# Fitting a minibinder to a DUF4180 protein

The surface this binder covers is mostly helical, with nonpolar side chains bordered by charged residues and polar loops. It belongs to a DUF4180 domain-containing protein from candidate-phyla bacteria.

Target: MQAIEKNGIRYVSGIKGSKLIEKESDVNLVMEAAYEKDADRAMLYKENLPAEFTKLASGQAGMVLHKFMTYRMKLAVVVDKEDTEKGKFAEMVTEVNMHNNLFHVFTESETAEEWLVKEN

Starting 79-residue minibinder: MSERLRRLFEFMQRLIKELIKRSDPDQAYILFFYEFAILEAIDDDDDDDDDDDEEEEEEKIESLLESFLELYEELRRRQ

Computed backbone of the complex, before any changes:
Amino acid sequence: MQAIEKNGIRYVSGIKGSKLIEKESDVNLVMEAAYEKDADRAMLYKENLPAEFTKLASGQAGMVLHKFMTYRMKLAVVVDKEDTEKGKFAEMVTEVNMHNNLFHVFTESETAEEWLVKEN
Amino acid sequence: MSERLRRLFEFMQRLIKELIKRSDPDQAYILFFYEFAILEAIDDDDDDDDDDDEEEEEEKIESLLESFLELYEELRRRQ
């Protein structure tokens, strides 16, 4: 993972094409990497996440988000545009982006970064 | 939607609303995620009535409900 700082705010970013999380213990490694880099925020790409992350019934998104929410680490996830257009995942994205302050979903890393480095 | 599923969703919503009143709403809101997951499991092409898929669907729903309750208890204890 790579540490990025913008507007005086630091976050860790996953690398495109790398699988970072396949099981629950891998989430701990991501949290540790963020802590070591003095970041309380993360950007993860769909490719960094378990293969069925966008299929809510798989339970994989819940497994990942449980840790981030418990420790109040701000998370932006970047997915494909098609993932946000229909289905239960897309409906969840709409609700989360409207109401949750710790987790948002985006289709471009630039907008995810803007959200992550926004003051308060 | 079956009456049992409706009662399940009412139960889950009651627990979520209770936590939102008493704890951090951002953390409690993730419990709502499991409602979406169960709805997806039900909608995921349950095209007929008499076959093996009913057992697999029920097991998935129960697994998701167990995950919901585990997170609920963890969040309840932390406040």

All structures and outcomes here come from computation, not experiment. Each variant is built on and compared with the template, the best design so far. Replaced residues are the binder's, and the partners they touch are the target's.

## 1. Asp26 and Tyr29

Problem: Asp26 hydrogen-bonds to Asn100 and Asn101, and Tyr29 to Glu95. What happens with arginine in place of Asp26 and histidine in place of Tyr29?

Solution: Predicted binding is weaker. No reliable pose emerges to explain why.

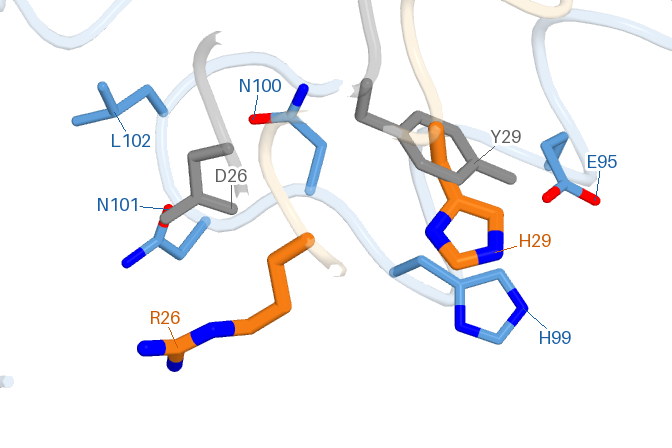
Arg26 and His29 near target Glu95 and Asn100, with old side chains gray, new ones orange and target residues blue. The close-ups each come from a single predicted structure, whose polar contacts are dashed; the text counts only contacts that most of the models share.

## 2. Ala37 and Leu39

Problem: Ala37 rests against Leu56, and Leu39 against Lys88. What about glutamine in place of Ala37 and phenylalanine in place of Leu39?

Solution: The variant ranks far lower and cannot be placed confidently. Either larger side chain might crowd the interface.

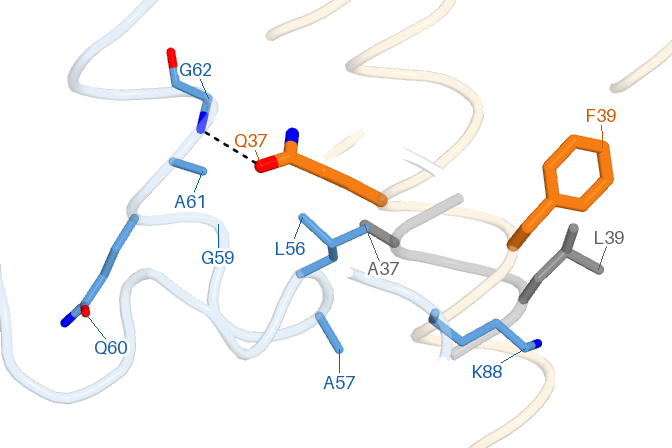
Gln37 and Phe39 with target Leu56 and Lys88.

## 3. Tyr29 and Asp43

Problem: Tyr29 contacts Glu95 and His99, while Asp43 forms a salt bridge with Lys88. How do arginine in place of Tyr29 and glutamate in place of Asp43 fare?

Solution: A large predicted gain makes this the template. Arg29 only grazes His99 and Asn100, Glu43 keeps the bridge, and binder Gln27 and Ile30 gain contacts with Arg72 and Phe103, respectively. The helix may sit better, but neither replacement can be credited alone.

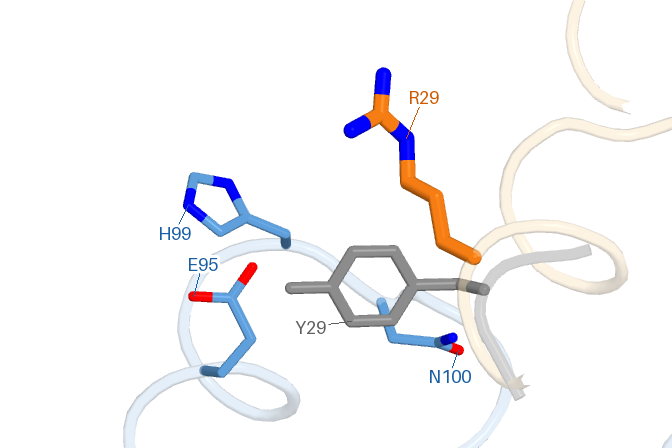
Arginine in place of Tyr29, with target Glu95, His99 and Asn100.

## 4. Phe33 and Ala41

Problem: Phe33 lies against Leu56, Ala61, Gly62 and Leu65; Ala41 hardly reaches Ala57. What follows from tyrosine in place of Phe33 and valine in place of Ala41?

Solution: The variant scores above the template and succeeds it. Tyr33 hydrogen-bonds to the backbone of Leu56 and Gly62, and Val41 meets Ala57. The hydroxyl may anchor the ring, and valine may fill a gap.

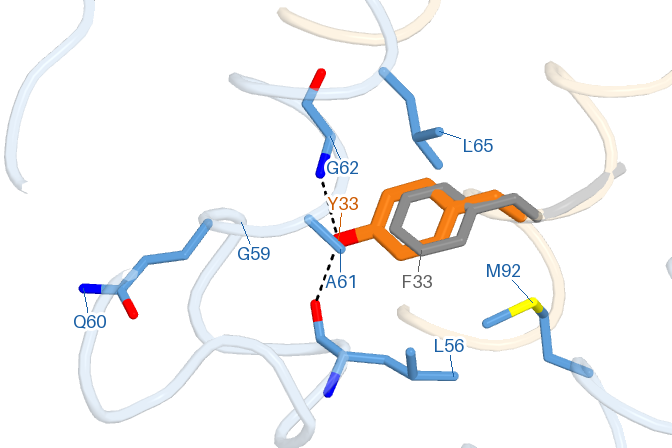
Tyrosine in place of Phe33, with target Leu56 and Gly62.

## 5. Ile30 and Phe36

Problem: Ile30 touches Leu65, Met69 and Phe103; Phe36 touches Glu91, Met92 and Glu95. What about valine in place of Ile30 and leucine in place of Phe36?

Solution: Predicted binding is much weaker. Val30 loses Phe103, and Leu36 touches only Leu56 and Met92. The smaller side chains probably fill the surface less well.

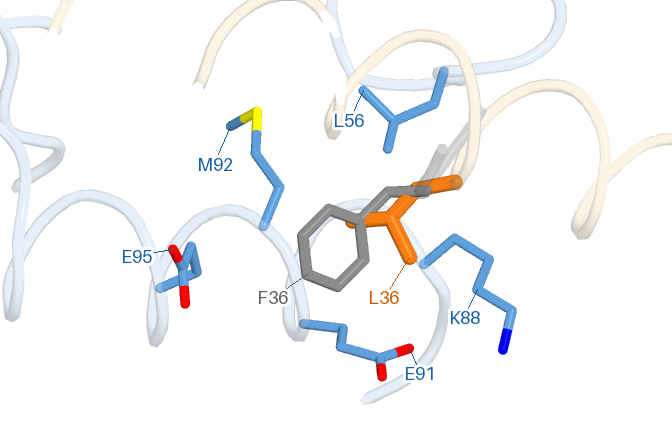
Leucine in place of Phe36, with target Leu56 and Met92.

## 6. Phe36 and Ser67

Problem: Phe36 lies along the Met92 helix, and Ser67 lacks a steady partner. What if leucine in place of Phe36 accompanies glutamine in place of Ser67?

Solution: The predicted loss is large. Leu36 trades Glu95 for Leu56, and Gln67 skims Gly59. Both Leu36 variants do poorly, suggesting that the ring matters.

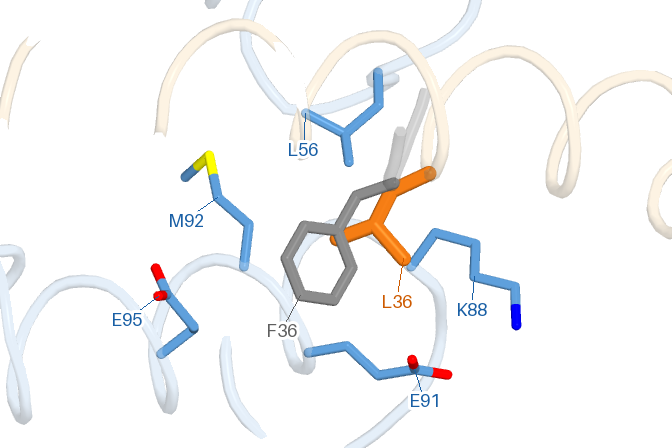
Leu36 with target Leu56, Glu91 and Met92.

## 7. Asp26 and Gln27

Problem: Asp26 hydrogen-bonds to the Asn100 loop, and Gln27 to the Met69 backbone. How do proline in place of Asp26 and leucine in place of Gln27 compare?

Solution: They rank far lower. Pro26 touches Leu102 and Leu27 touches Met69, but those hydrogen bonds vanish, a likely cost. Proline has no backbone NH, and leucine's side chain is nonpolar.

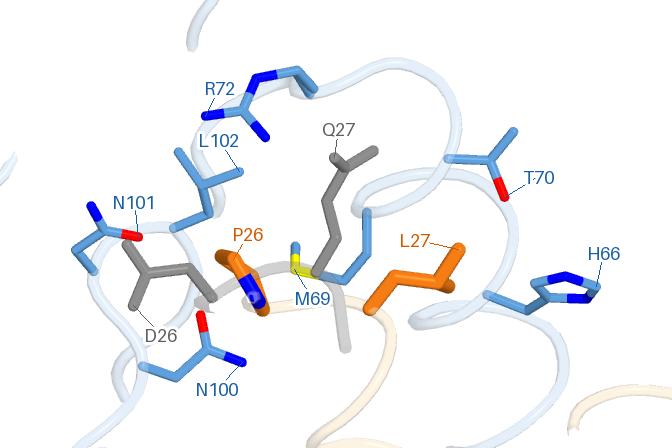
Pro26 and Leu27 with target Met69 and Leu102.

## 8. Asp26 and Arg78

Problem: Asp26 contacts Asn100 through Leu102, and Arg78 leans on Thr70. What comes of asparagine in place of Asp26 and glutamine in place of Arg78?

Solution: The variant underperforms in silico. Asn26 keeps the loop hydrogen bonds and Gln78 bonds to the Thr70 backbone, so contacts explain little. Either lost charge could matter.

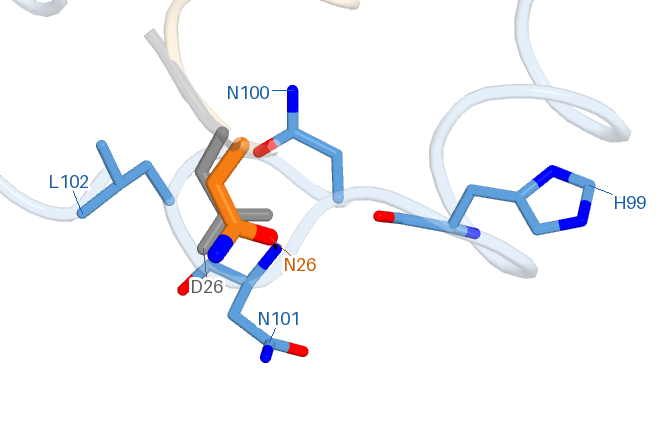
Asparagine in place of Asp26, with target Asn100 and Asn101.

## 9. Asp24 and Asp26

Problem: Asp24 pairs with Arg72, and Asp26 holds the Asn100 loop. What about serine in place of Asp24 and alanine in place of Asp26?

Solution: This scores below the template. Ser24 has no lasting partner and Ala26 only brushes the loop, so lost polar contacts are a plausible cause.

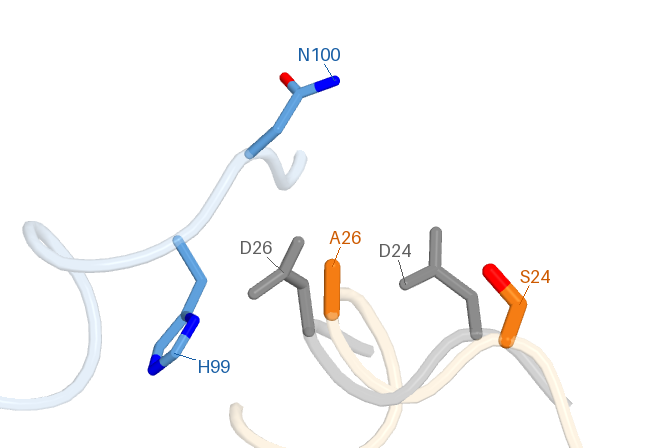
Ser24 and Ala26 with target His99 and Asn100, the old binder overlaid on the new pose.

## 10. Asp26 and Tyr33

Problem: Asp26 bonds to the Asn101 backbone, and Tyr33 to that of Leu56 and Gly62. Where do glutamine in place of Asp26 and histidine in place of Tyr33 rank?

Solution: Far lower, with no dependable pose. Histidine may be too short to reproduce tyrosine's bonds, though glutamine could also contribute.

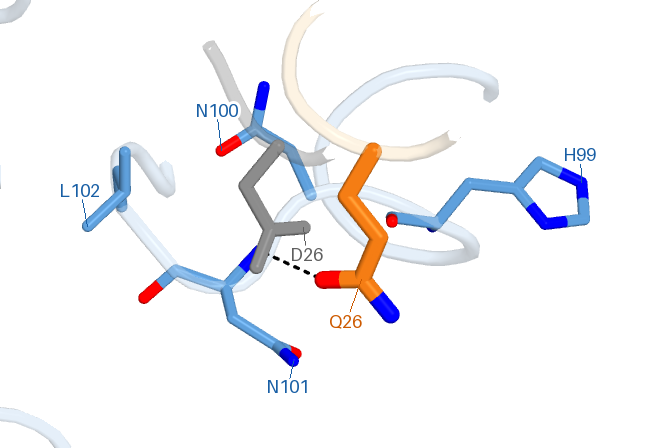
Gln26 with target Asn100 and Asn101.

## 11. Asp24 and Glu40

Problem: Asp24 pairs with Arg72; Glu40 hydrogen-bonds to the Leu56 and Ala57 backbone. What happens with phenylalanine in place of Asp24 and tyrosine in place of Glu40?

Solution: Predicted binding is far weaker, and the pose is uncertain. Rings probably cannot reproduce these carboxylate contacts.

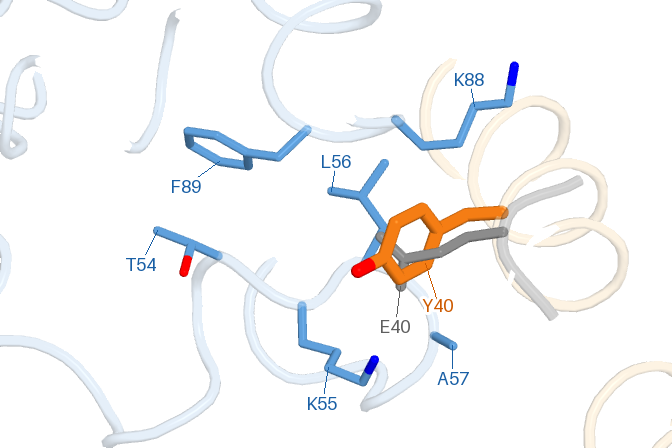
Tyr40, overlaid on the template's pose, with target Leu56 and Ala57.

## 12. Leu39 and Glu40

Problem: Leu39 and Glu40 both touch Lys88, and Glu40 also meets Lys55. What about asparagine in place of Leu39 and lysine in place of Glu40?

Solution: A large predicted loss results, without a trustworthy pose. The target's lysines may repel the new one.

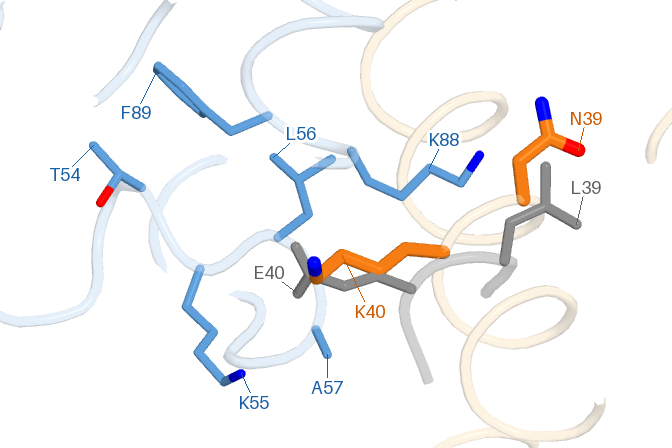
Asn39 and Lys40, overlaid on the template's pose, with target Lys55 and Lys88.

## 13. Asp26 and Leu64

Problem: Asp26 holds the Asn100 loop, while Leu64 skims Leu56, Ala57 and Gly59. How do asparagine in place of Asp26 and valine in place of Leu64 fare?

Solution: They score far below the template. Asn26 keeps the loop contacts, Val64 has no steady partner, and binder Val41 loses Ala57. The drop exceeds variant 8's, hinting that shortening Leu64 costs something.

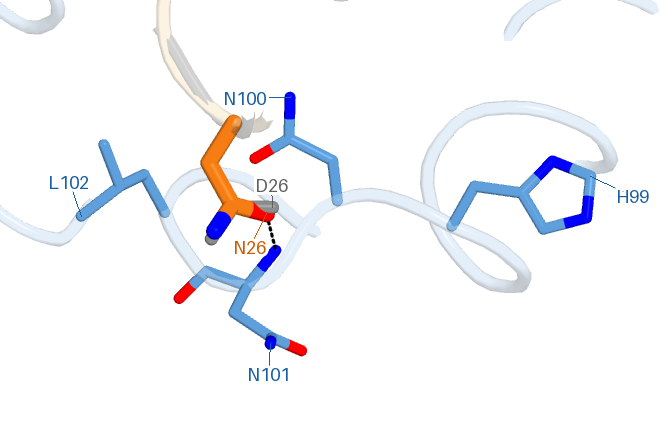
Asn26 with target Asn100, Asn101 and Leu102.

## 14. Arg29 and Glu40

Problem: Arg29 grazes His99 and Asn100; Glu40 contacts Lys55 through Ala57, and Lys88. What follows from tryptophan in place of Arg29 and aspartate in place of Glu40?

Solution: The variant greatly underperforms in silico. Trp29 covers Glu95, Val96 and His99, while Asp40 keeps the backbone bonds but loses Lys55. A bulky ring or shorter acid may shift the helix unfavorably.

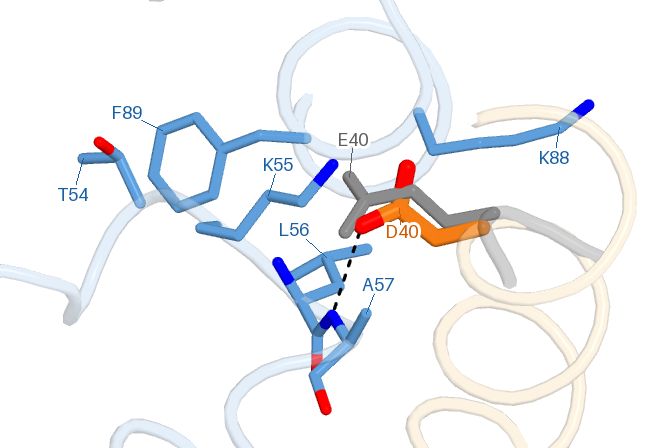
Aspartate in place of Glu40, with target Lys55, Leu56 and Ala57.

## 15. Leu64 and Leu71

Problem: Leu64 brushes the Ala57 region, and Leu71 rests on His66. What does methionine in place of each do?

Solution: It brings a large predicted loss. Both methionines keep the same partners, so the contacts offer no clear explanation.

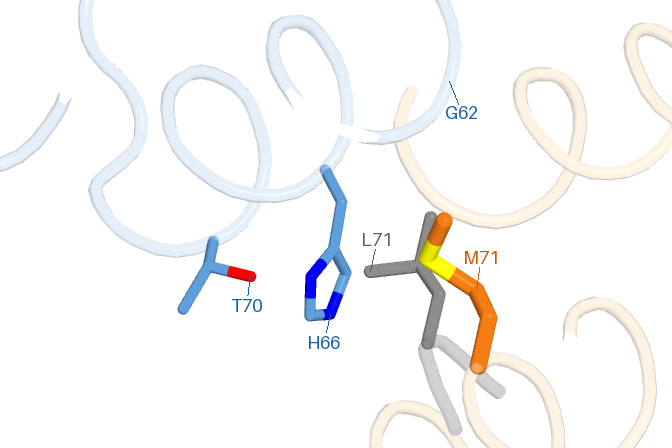
Methionine in place of Leu71, with target His66.

## 16. Gln27 and Glu70

Problem: Gln27 bonds to the Met69 backbone and touches Arg72; Glu70 scarcely reaches His66. What about isoleucine in place of Gln27 and leucine in place of Glu70?

Solution: The variant ranks much lower. Ile27 retains only Arg72, and Leu70 makes no stable contact. As in variant 7, losing glutamine's hydrogen bond may hurt.

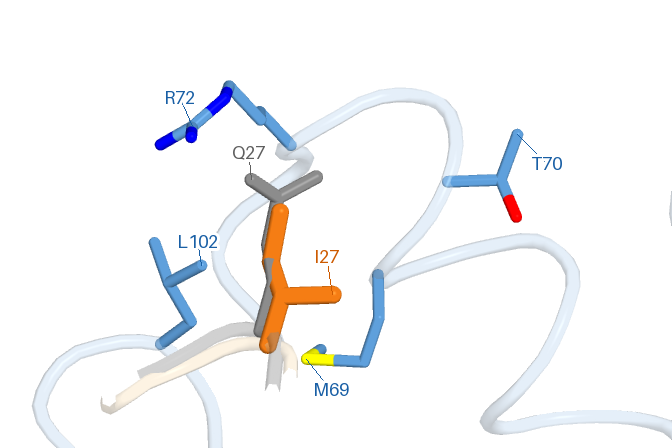
Ile27 with target Met69 and Arg72.

## What the target wants

The best design is variant 4, which carries Arg29, Tyr33, Val41 and Glu43. It ranks far higher than the start, with a confidently modelled interface.

Final binder: MSERLRRLFEFMQRLIKELIKRSDPDQARILFYYEFAILEVIEDDDDDDDDDDEEEEEEKIESLLESFLELYEELRRRQ

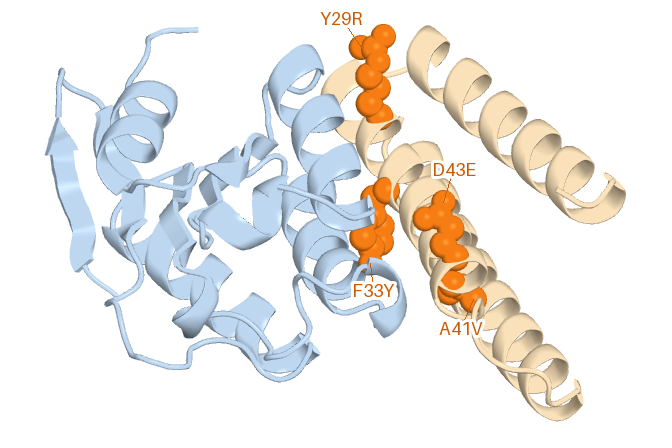
The final complex, target pale blue and binder pale orange, with changed side chains as orange spheres.

The predictions favor an interface carried by the binder's second helix, though paired replacements make each preference an inference. In the middle they favor ample side chains: Ile30 against target Leu65, Met69 and Phe103, an aromatic Phe36 against target Met92, and Tyr33 bonding to exposed backbone. Small Ala37 and nonpolar Val41 suit target Leu56 and Ala57, with binder Leu39, Leu64 and Leu71 retained.

At the edges they favor polar partners: Asp24 for target Arg72, Asp26 for the target's asparagine loop, Gln27 for the target's Met69 backbone, and Glu40, Glu43 and Asp44 near target Lys55 and Lys88. They disfavor removing or reversing the charges at binder positions 24, 26 and 40, shrinking the central side chains, and trading hydrogen bonds for nonpolar bulk.